Mutating a nanobody against an anti-sigma-factor antagonist

The starting design was a nanobody of 112 residues with no confidently predicted position on its target, an anti-sigma-factor antagonist from Magnetococcales. All structures and outcomes described here were computed, and none was tested by experiment.

Target sequence: MIDFSVNDSGDTGTLVLSGGVTIQHAVQLKETLLEGISVAKRLVVNLSDLEKADLTAVQLLCAAHRSLNDKGKSLDIEGNIADAWHSAVKDSGYTGCINTNDRSGLWTGEGN

Starting nanobody: EVQLVESGGGLVQAGGSLRLSCVASGIIDVDDSLAWYRQPPGNERDWVATIADTYSVIADSVKGRFTVSRDNAKNTLYLQMNSLEPEDTATYYCWDFDNDIWGQGTLVTVSS

Predicted complex (target, then binder):
Amino acid sequence: MIDFSVNDSGDTGTLVLSGGVTIQHAVQLKETLLEGISVAKRLVVNLSDLEKADLTAVQLLCAAHRSLNDKGKSLDIEGNIADAWHSAVKDSGYTGCINTNDRSGLWTGEGN
Amino acid sequence: EVQLVESGGGLVQAGGSLRLSCVASGIIDVDDSLAWYRQPPGNERDWVATIADTYSVIADSVKGRFTVSRDNAKNTLYLQMNSLEPEDTATYYCWDFDNDIWGQGTLVTVSS
């Protein structure tokens, strides 16, 4: 499931990824990320209930992260990062965002 | 330099409609995020709606009653307010997120 909402102050968007987020969800995830990048100054992602992810999810989130940084905006993580995300990064070997502003370990594939 | 001027406020009966306009001077980038906020008498400024590119988001408190749009040829942001209630009474402001520029506000009074 892909869910997006804006906080009461209007400046922070929260994107919740839960259950399966894979190539079958690519169009929905891409459009939701573009909306978040456009309408919010800060995007917060919650991956705690993510059960399944693949390279597509990793690539799209990395692209959003880079796009936000290019505009002087930020992407942050709230809550725990589910093992499914770390497995997707590790299994894919994707390194597109490893050398970015990432304090969460989101891009290294290293779990808790 | 961008300046924002709101208009269209006034006195309206409960259940009525108003359309607010925010005219921008200067060049507005199509990527700019433009928003409506409102400040009820004696209260803090509340977010109402944001529009950026083709995306719009509306605060839950007014969803279904208010819509936001813009006309780039006229450099104008609109807020259509339907089914107005006395609690919608406030000074309404437009805001350019990217330039951090506020308009002067337009007063809306909804009588019972």

Residues were numbered sequentially along each chain, without an antibody numbering scheme. Each mutant was made from the best design so far, called the template, and compared with it.

The first mutant changed aspartate 53 to isoleucine in the nanobody's CDR2 loop and phenylalanine 97 to isoleucine in CDR3. Neither original residue had a reliable contact. Predicted binding worsened. The nanobody still had no settled position, so contacts could not explain the decline.

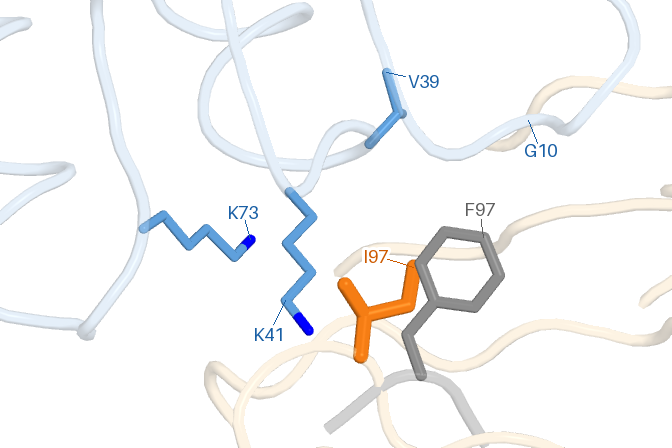
Phenylalanine 97 to isoleucine near target Gly10, Val39, Lys41 and Lys73, with the old side chain in gray, the new one in orange and target residues in blue. Each close-up shows one of several predicted models, with close polar atoms joined by dashes; only those that persist from model to model count as bonds in the text.

Phenylalanine 97 to isoleucine was next paired with threonine 50 to isoleucine, at another CDR2 position without a known partner. This mutant showed poorer predicted binding. Its placement was also uncertain, and the starting design remained the template.

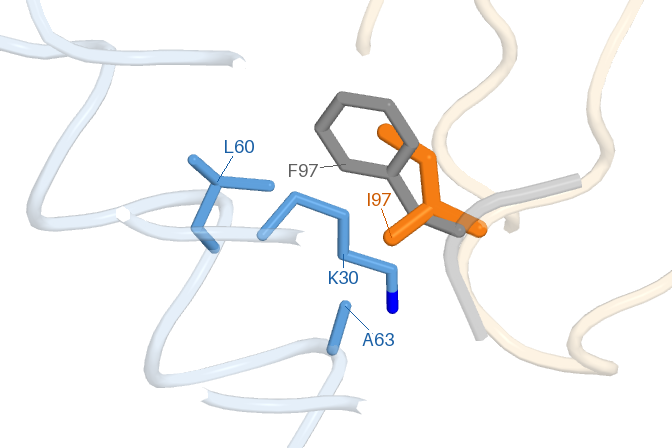
Phenylalanine 97 to isoleucine, with the template laid onto the mutant's pose, near target Lys30, Leu60 and Ala63.

Another mutant combined serine 33 to lysine in CDR1 with threonine 50 to arginine, alanine 52 to tyrosine and tyrosine 55 to phenylalanine in CDR2. None of the old residues had an established contact. With these mutations, the nanobody was expected to grip more loosely than the template. No dependable pose emerged to suggest why.

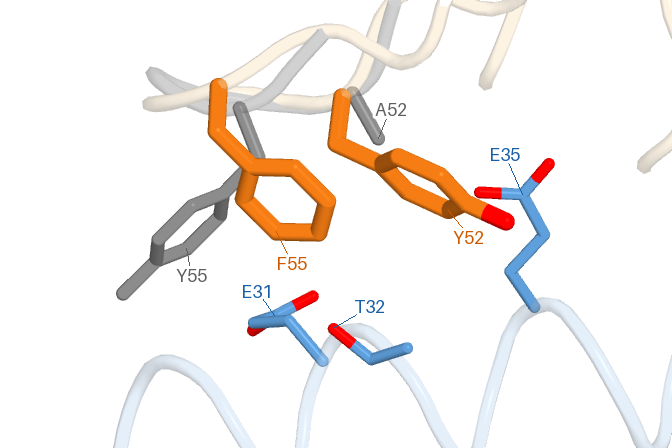
Tyrosine 55 to phenylalanine and alanine 52 to tyrosine, with the template laid onto the mutant's pose, near target Glu31, Thr32 and Glu35.

Aspartate 53 to isoleucine and phenylalanine 97 to isoleucine were then joined by threonine 54 to alanine and valine 57 to tyrosine, both in CDR2, again replacing residues without defined contacts. Against the template, predicted binding was far better, and this mutant became the new template.

The nanobody now had a definite position. Its Ile53 rested on Leu34 and Ser38 of a target helix, and the backbone at Ile53 and Ala54 hydrogen-bonded to target Glu35. Its Tyr57 lay across target Phe4, Val6, Glu35 and Val39 and also hydrogen-bonded to Glu35, while Ile97 met target Val39 and Lys41. Tyrosine plausibly suited this spot because its ring could cover nonpolar side chains while its hydroxyl engaged a carboxylate. The two isoleucines alone had not helped, which implicated Ala54, Tyr57 or their combination with the others, but no single mutation could be credited.

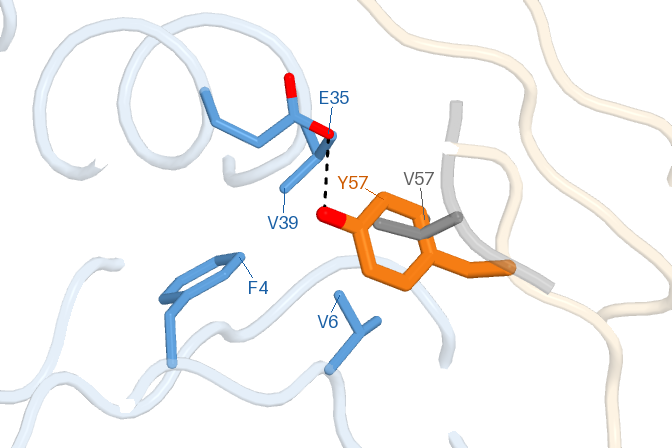
Valine 57 to tyrosine, with target Phe4, Val6, Glu35 and Val39.

Serine 33 to threonine altered a CDR1 residue that touched target Val39 and hydrogen-bonded to both the side chain and backbone of target Ser38. Were this mutation adopted, the model indicated, the target would be held far more weakly. The nanobody lost its defined pose. Threonine kept the hydroxyl, so its extra methyl group probably crowded the site or turned that hydroxyl away from its partners.

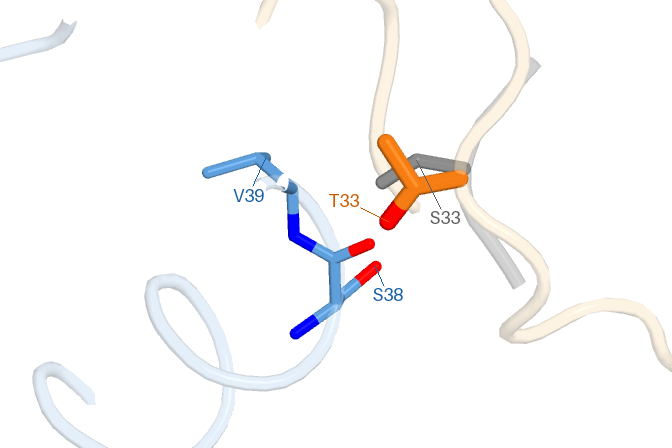
Serine 33 to threonine, with the mutant laid onto the template's pose, beside target Ser38 and Val39.

Aspartate 32 to glutamate lengthened a neighboring CDR1 side chain that only grazed target Ser38. Predicted binding improved, and the mutation was carried forward. Glu32 had the same charge and the same marginal contact, so the contacts left the gain unexplained.

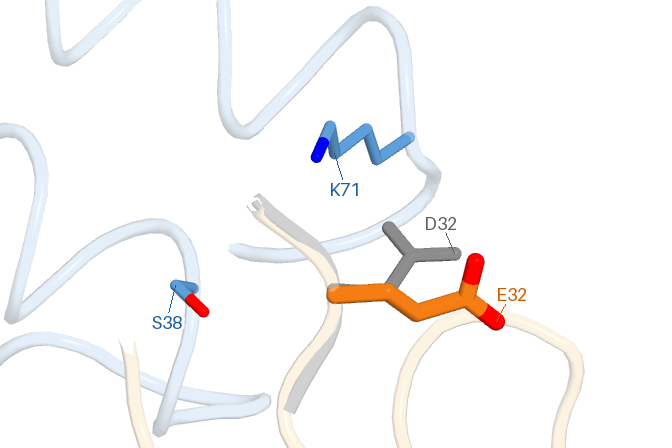
Aspartate 32 to glutamate, with target Ser38 and Lys71.

In CDR3, isoleucine 97 to glutamate was combined with aspartate 98 to arginine. Ile97 had leaned on target Val39, and Asp98 had formed salt bridges with target Lys71 and Lys73. The mutant showed essentially unchanged predicted binding, and the template was kept. Arg98 found no steady partner, but Glu97 took up a salt bridge to Lys73, so moving the negative charge by one position may have compensated. Elsewhere, the nanobody's Tyr55 gained contact with target Glu35, while Ser33 and framework Tyr37 lost hydrogen bonds to target Ser38 and Ser9, respectively.

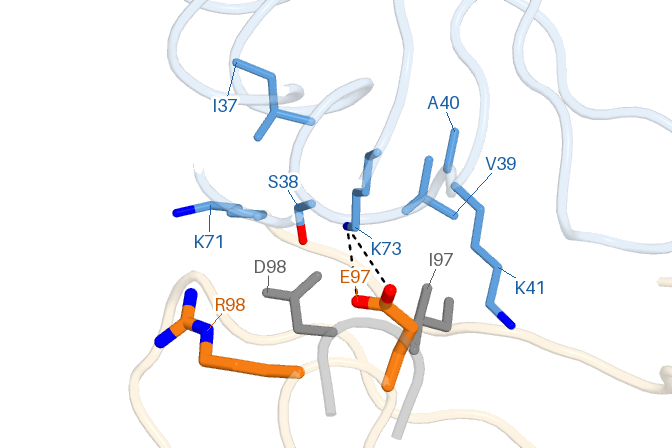
Isoleucine 97 to glutamate and aspartate 98 to arginine, with target residues including Val39, Lys41, Lys71 and Lys73.

Alanine 52 to glycine and tyrosine 55 to arginine were made together in CDR2. Ala52 had touched target Val39, and the backbone of Tyr55 had hydrogen-bonded to target Glu35. The resulting nanobody was predicted to grip more tightly, and it became the template. Gly52 only brushed Glu35 and Val39, while Arg55 kept the backbone bond and added one to the backbone of target Phe4. That bond might have helped, or glycine might have let the loop settle more closely; this mutant could not separate the two.

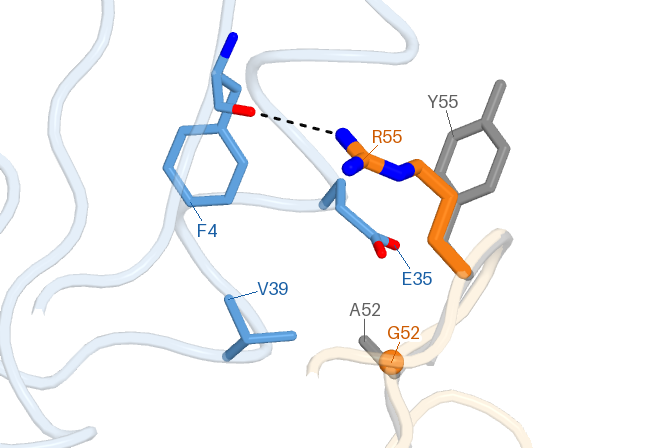
Tyrosine 55 to arginine and alanine 52 to glycine, with target Phe4, Glu35 and Val39.

Aspartate 29 to proline replaced a CDR1 residue with no lasting target contact. Compared with the template, computed binding was equivalent, and the mutation was not retained. Pro29 also stayed clear of the target, and the loop apparently tolerated its rigid ring.

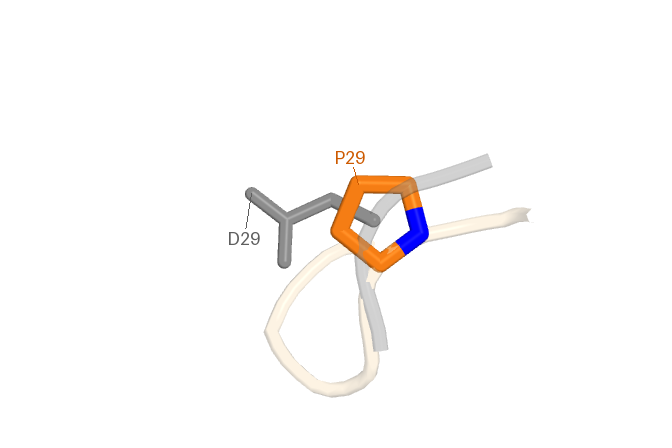
Aspartate 29 to proline, with no target residue close enough to be drawn.

Serine 33 to tyrosine was paired with tryptophan 95 to glutamine in CDR3. Ser33 had engaged target Ser38 and Val39, and Trp95 had lain against target Asp11 and Lys41. With these mutations, the target was expected to be held far more weakly. Tyr33 touched Ser38 without hydrogen bonding, Gln95 scarcely reached Lys41, and the backbone of the nanobody's Asp31 lost its bond to Ser38. Crowding at position 33 and the loss of a broad ring at 95 could both have contributed.

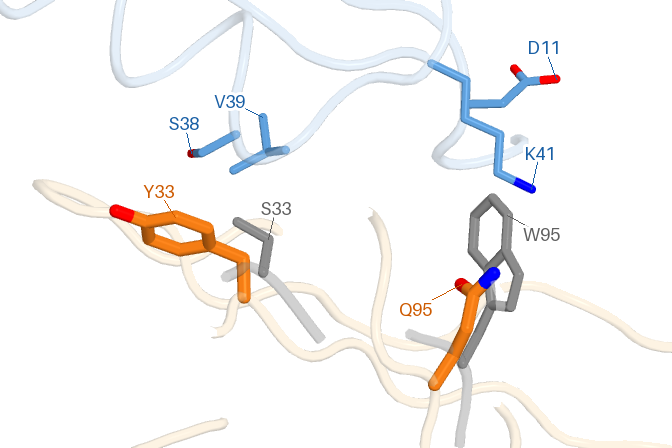
Serine 33 to tyrosine and tryptophan 95 to glutamine, with target Asp11, Ser38, Val39 and Lys41.

Serine 33 to leucine, made alone, replaced the small partner of target Ser38 and Val39 with a nonpolar side chain. Predicted binding worsened. Leu33 made no stable contact, and the bond from the nanobody's Asp31 to Ser38 again disappeared. Together with the threonine and tyrosine mutants, this suggested that the site needed both a hydroxyl and the compact shape of serine.

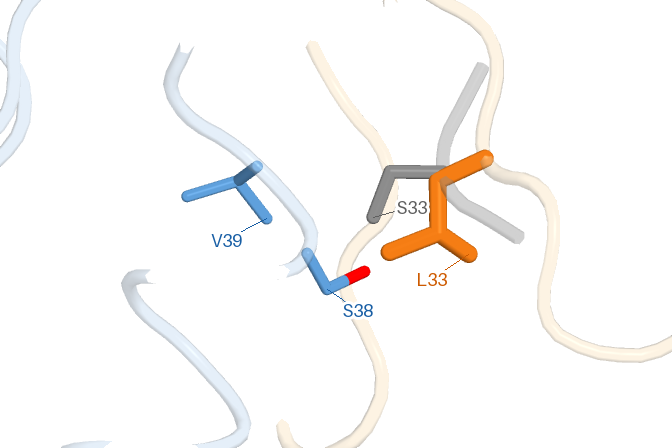
Serine 33 to leucine, with target Ser38 and Val39.

Asparagine 99 to arginine changed a CDR3 residue that had no persistent partner. The mutant showed about the same predicted binding, and the template stood. Arg99 likewise made no steady contact, so its charge probably lay too far from the target to matter.

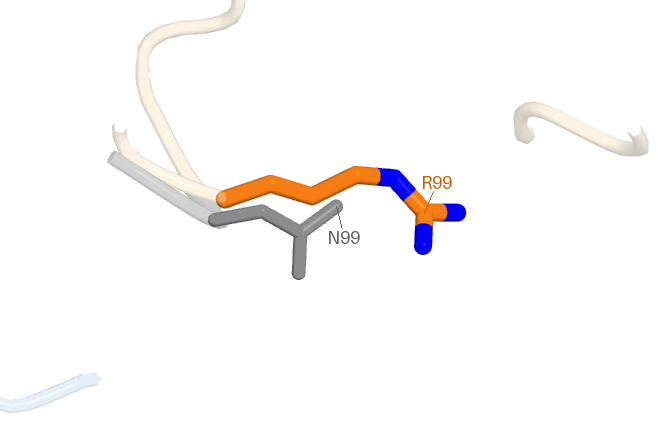
Asparagine 99 to arginine, with no target residue near enough to be shown.

Arginine 55 to asparagine shortened the CDR2 residue that hydrogen-bonded to target Phe4 and Glu35. Once this mutation was made, the modelled grip was about as tight as the template's, and Arg55 was kept. Asn55 preserved the backbone bond to Glu35 but lost the bond to Phe4. The latter thus seemed dispensable, making it a doubtful explanation for the earlier gain with Gly52 and Arg55.

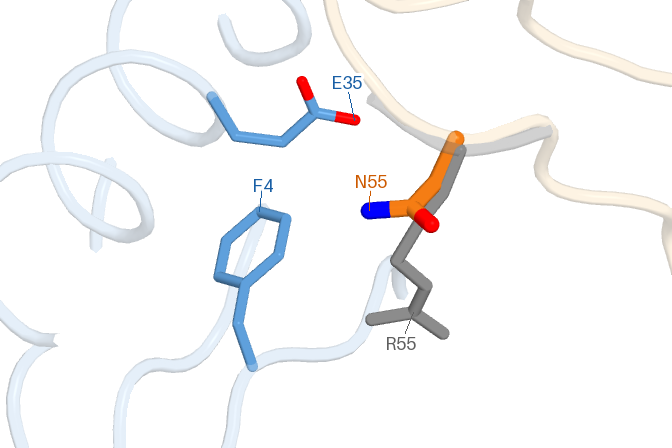
Arginine 55 to asparagine, with target Phe4 and Glu35.

Aspartate 31 to serine in CDR1 was combined with isoleucine 97 to tryptophan in CDR3. The backbone of Asp31 had bonded to target Ser38, and Ile97 had touched target Val39. Against the template, predicted binding was worse. Ser31 kept the backbone bond, while Trp97 lay against target Lys41 and Lys73 instead of Val39. The nanobody's Asp60 gained a backbone bond to target Asp8, but its Ser33, Tyr37 and Trp95 each lost a contact. The bulky ring may have shifted the interface, although an effect of Ser31 could not be excluded.

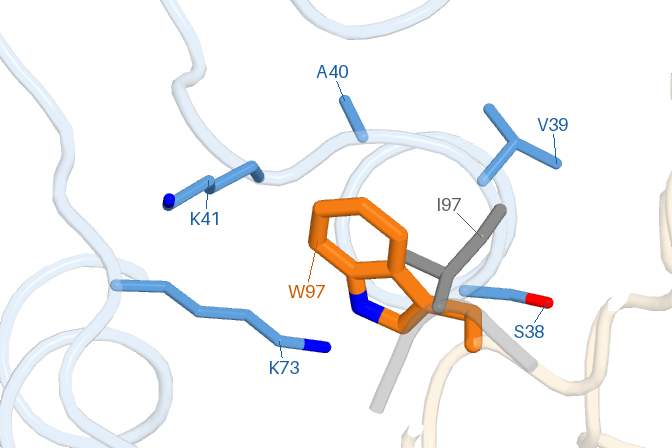
Isoleucine 97 to tryptophan, with target Ser38, Val39, Ala40, Lys41 and Lys73.

Aspartate 98 to tyrosine removed the CDR3 carboxylate that paired with target Lys71 and Lys73. Were it adopted, the predicted hold on the target would be weaker. Tyr98 lay against Lys71 but could form no salt bridge. Unlike the earlier mutant with Glu97 and Arg98, this one supplied no replacement acid, which suggested that these lysines favored a nearby negative charge.

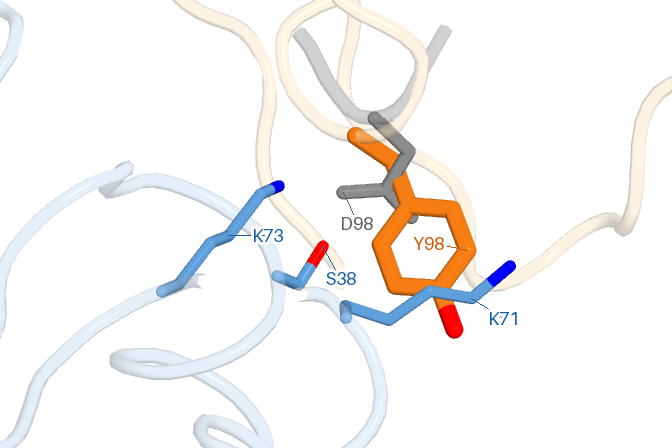
Aspartate 98 to tyrosine, with target Ser38, Lys71 and Lys73.

Threonine 50 to tyrosine and tyrosine 57 to arginine were made together in CDR2. Both old residues had touched target Val39, and Tyr57 had also engaged Phe4, Val6 and Glu35. Predicted binding worsened greatly, and the nanobody could no longer be placed reliably. Arginine may have covered the nonpolar patch poorly, or Tyr50 may have been too large beside Val39.

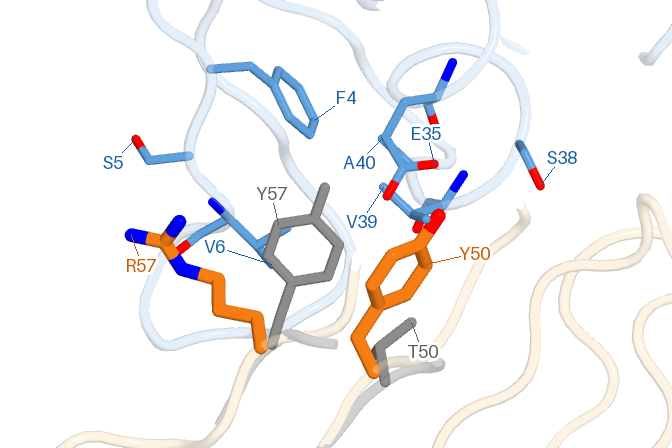
Tyrosine 57 to arginine and threonine 50 to tyrosine, with the mutant laid onto the template's pose, near target residues including Phe4, Val6, Glu35 and Val39.

The best design overall was the template that arose with Gly52 and Arg55, which also carried Glu32, Ile53, Ala54, Tyr57 and Ile97. It had a confidently modelled interface and far better predicted binding than the starting design.

Final nanobody: EVQLVESGGGLVQAGGSLRLSCVASGIIDVDESLAWYRQPPGNERDWVATIGIARSYIADSVKGRFTVSRDNAKNTLYLQMNSLEPEDTATYYCWDIDNDIWGQGTLVTVSS

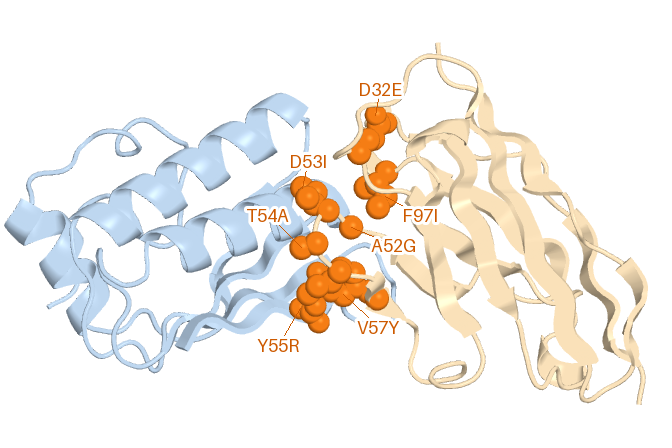
The whole final complex, with the target in pale blue, the nanobody in pale orange and side chains that differ from the start as orange spheres.

For this target, the predictions favored a binder centered on the helix bearing Leu34, Glu35, Ser38 and Val39. The preferred nanobody covered this helix and the adjacent strand with an aromatic Tyr57, aliphatic Ile53 and Ile97, and a small Thr50, and offered Glu35 backbone hydrogen bonds from positions 53 to 55. Serine was favored at position 33, facing target Ser38, and an acid at 98, or perhaps 97, facing target Lys71 and Lys73. Around this core, the nanobody's Trp95 and Asp100 met target Lys41, and framework Tyr37 and Trp47 met the loop around target Ser9, although none of these was tested alone.

Positions 29, 55 and 99 tolerated the single substitutions tried. The predictions argued against enlarging Ser33 or leaving the lysine pair without an acid and, less directly, against replacing Tyr57 or Trp95 or adding bulky rings at positions 50 and 97.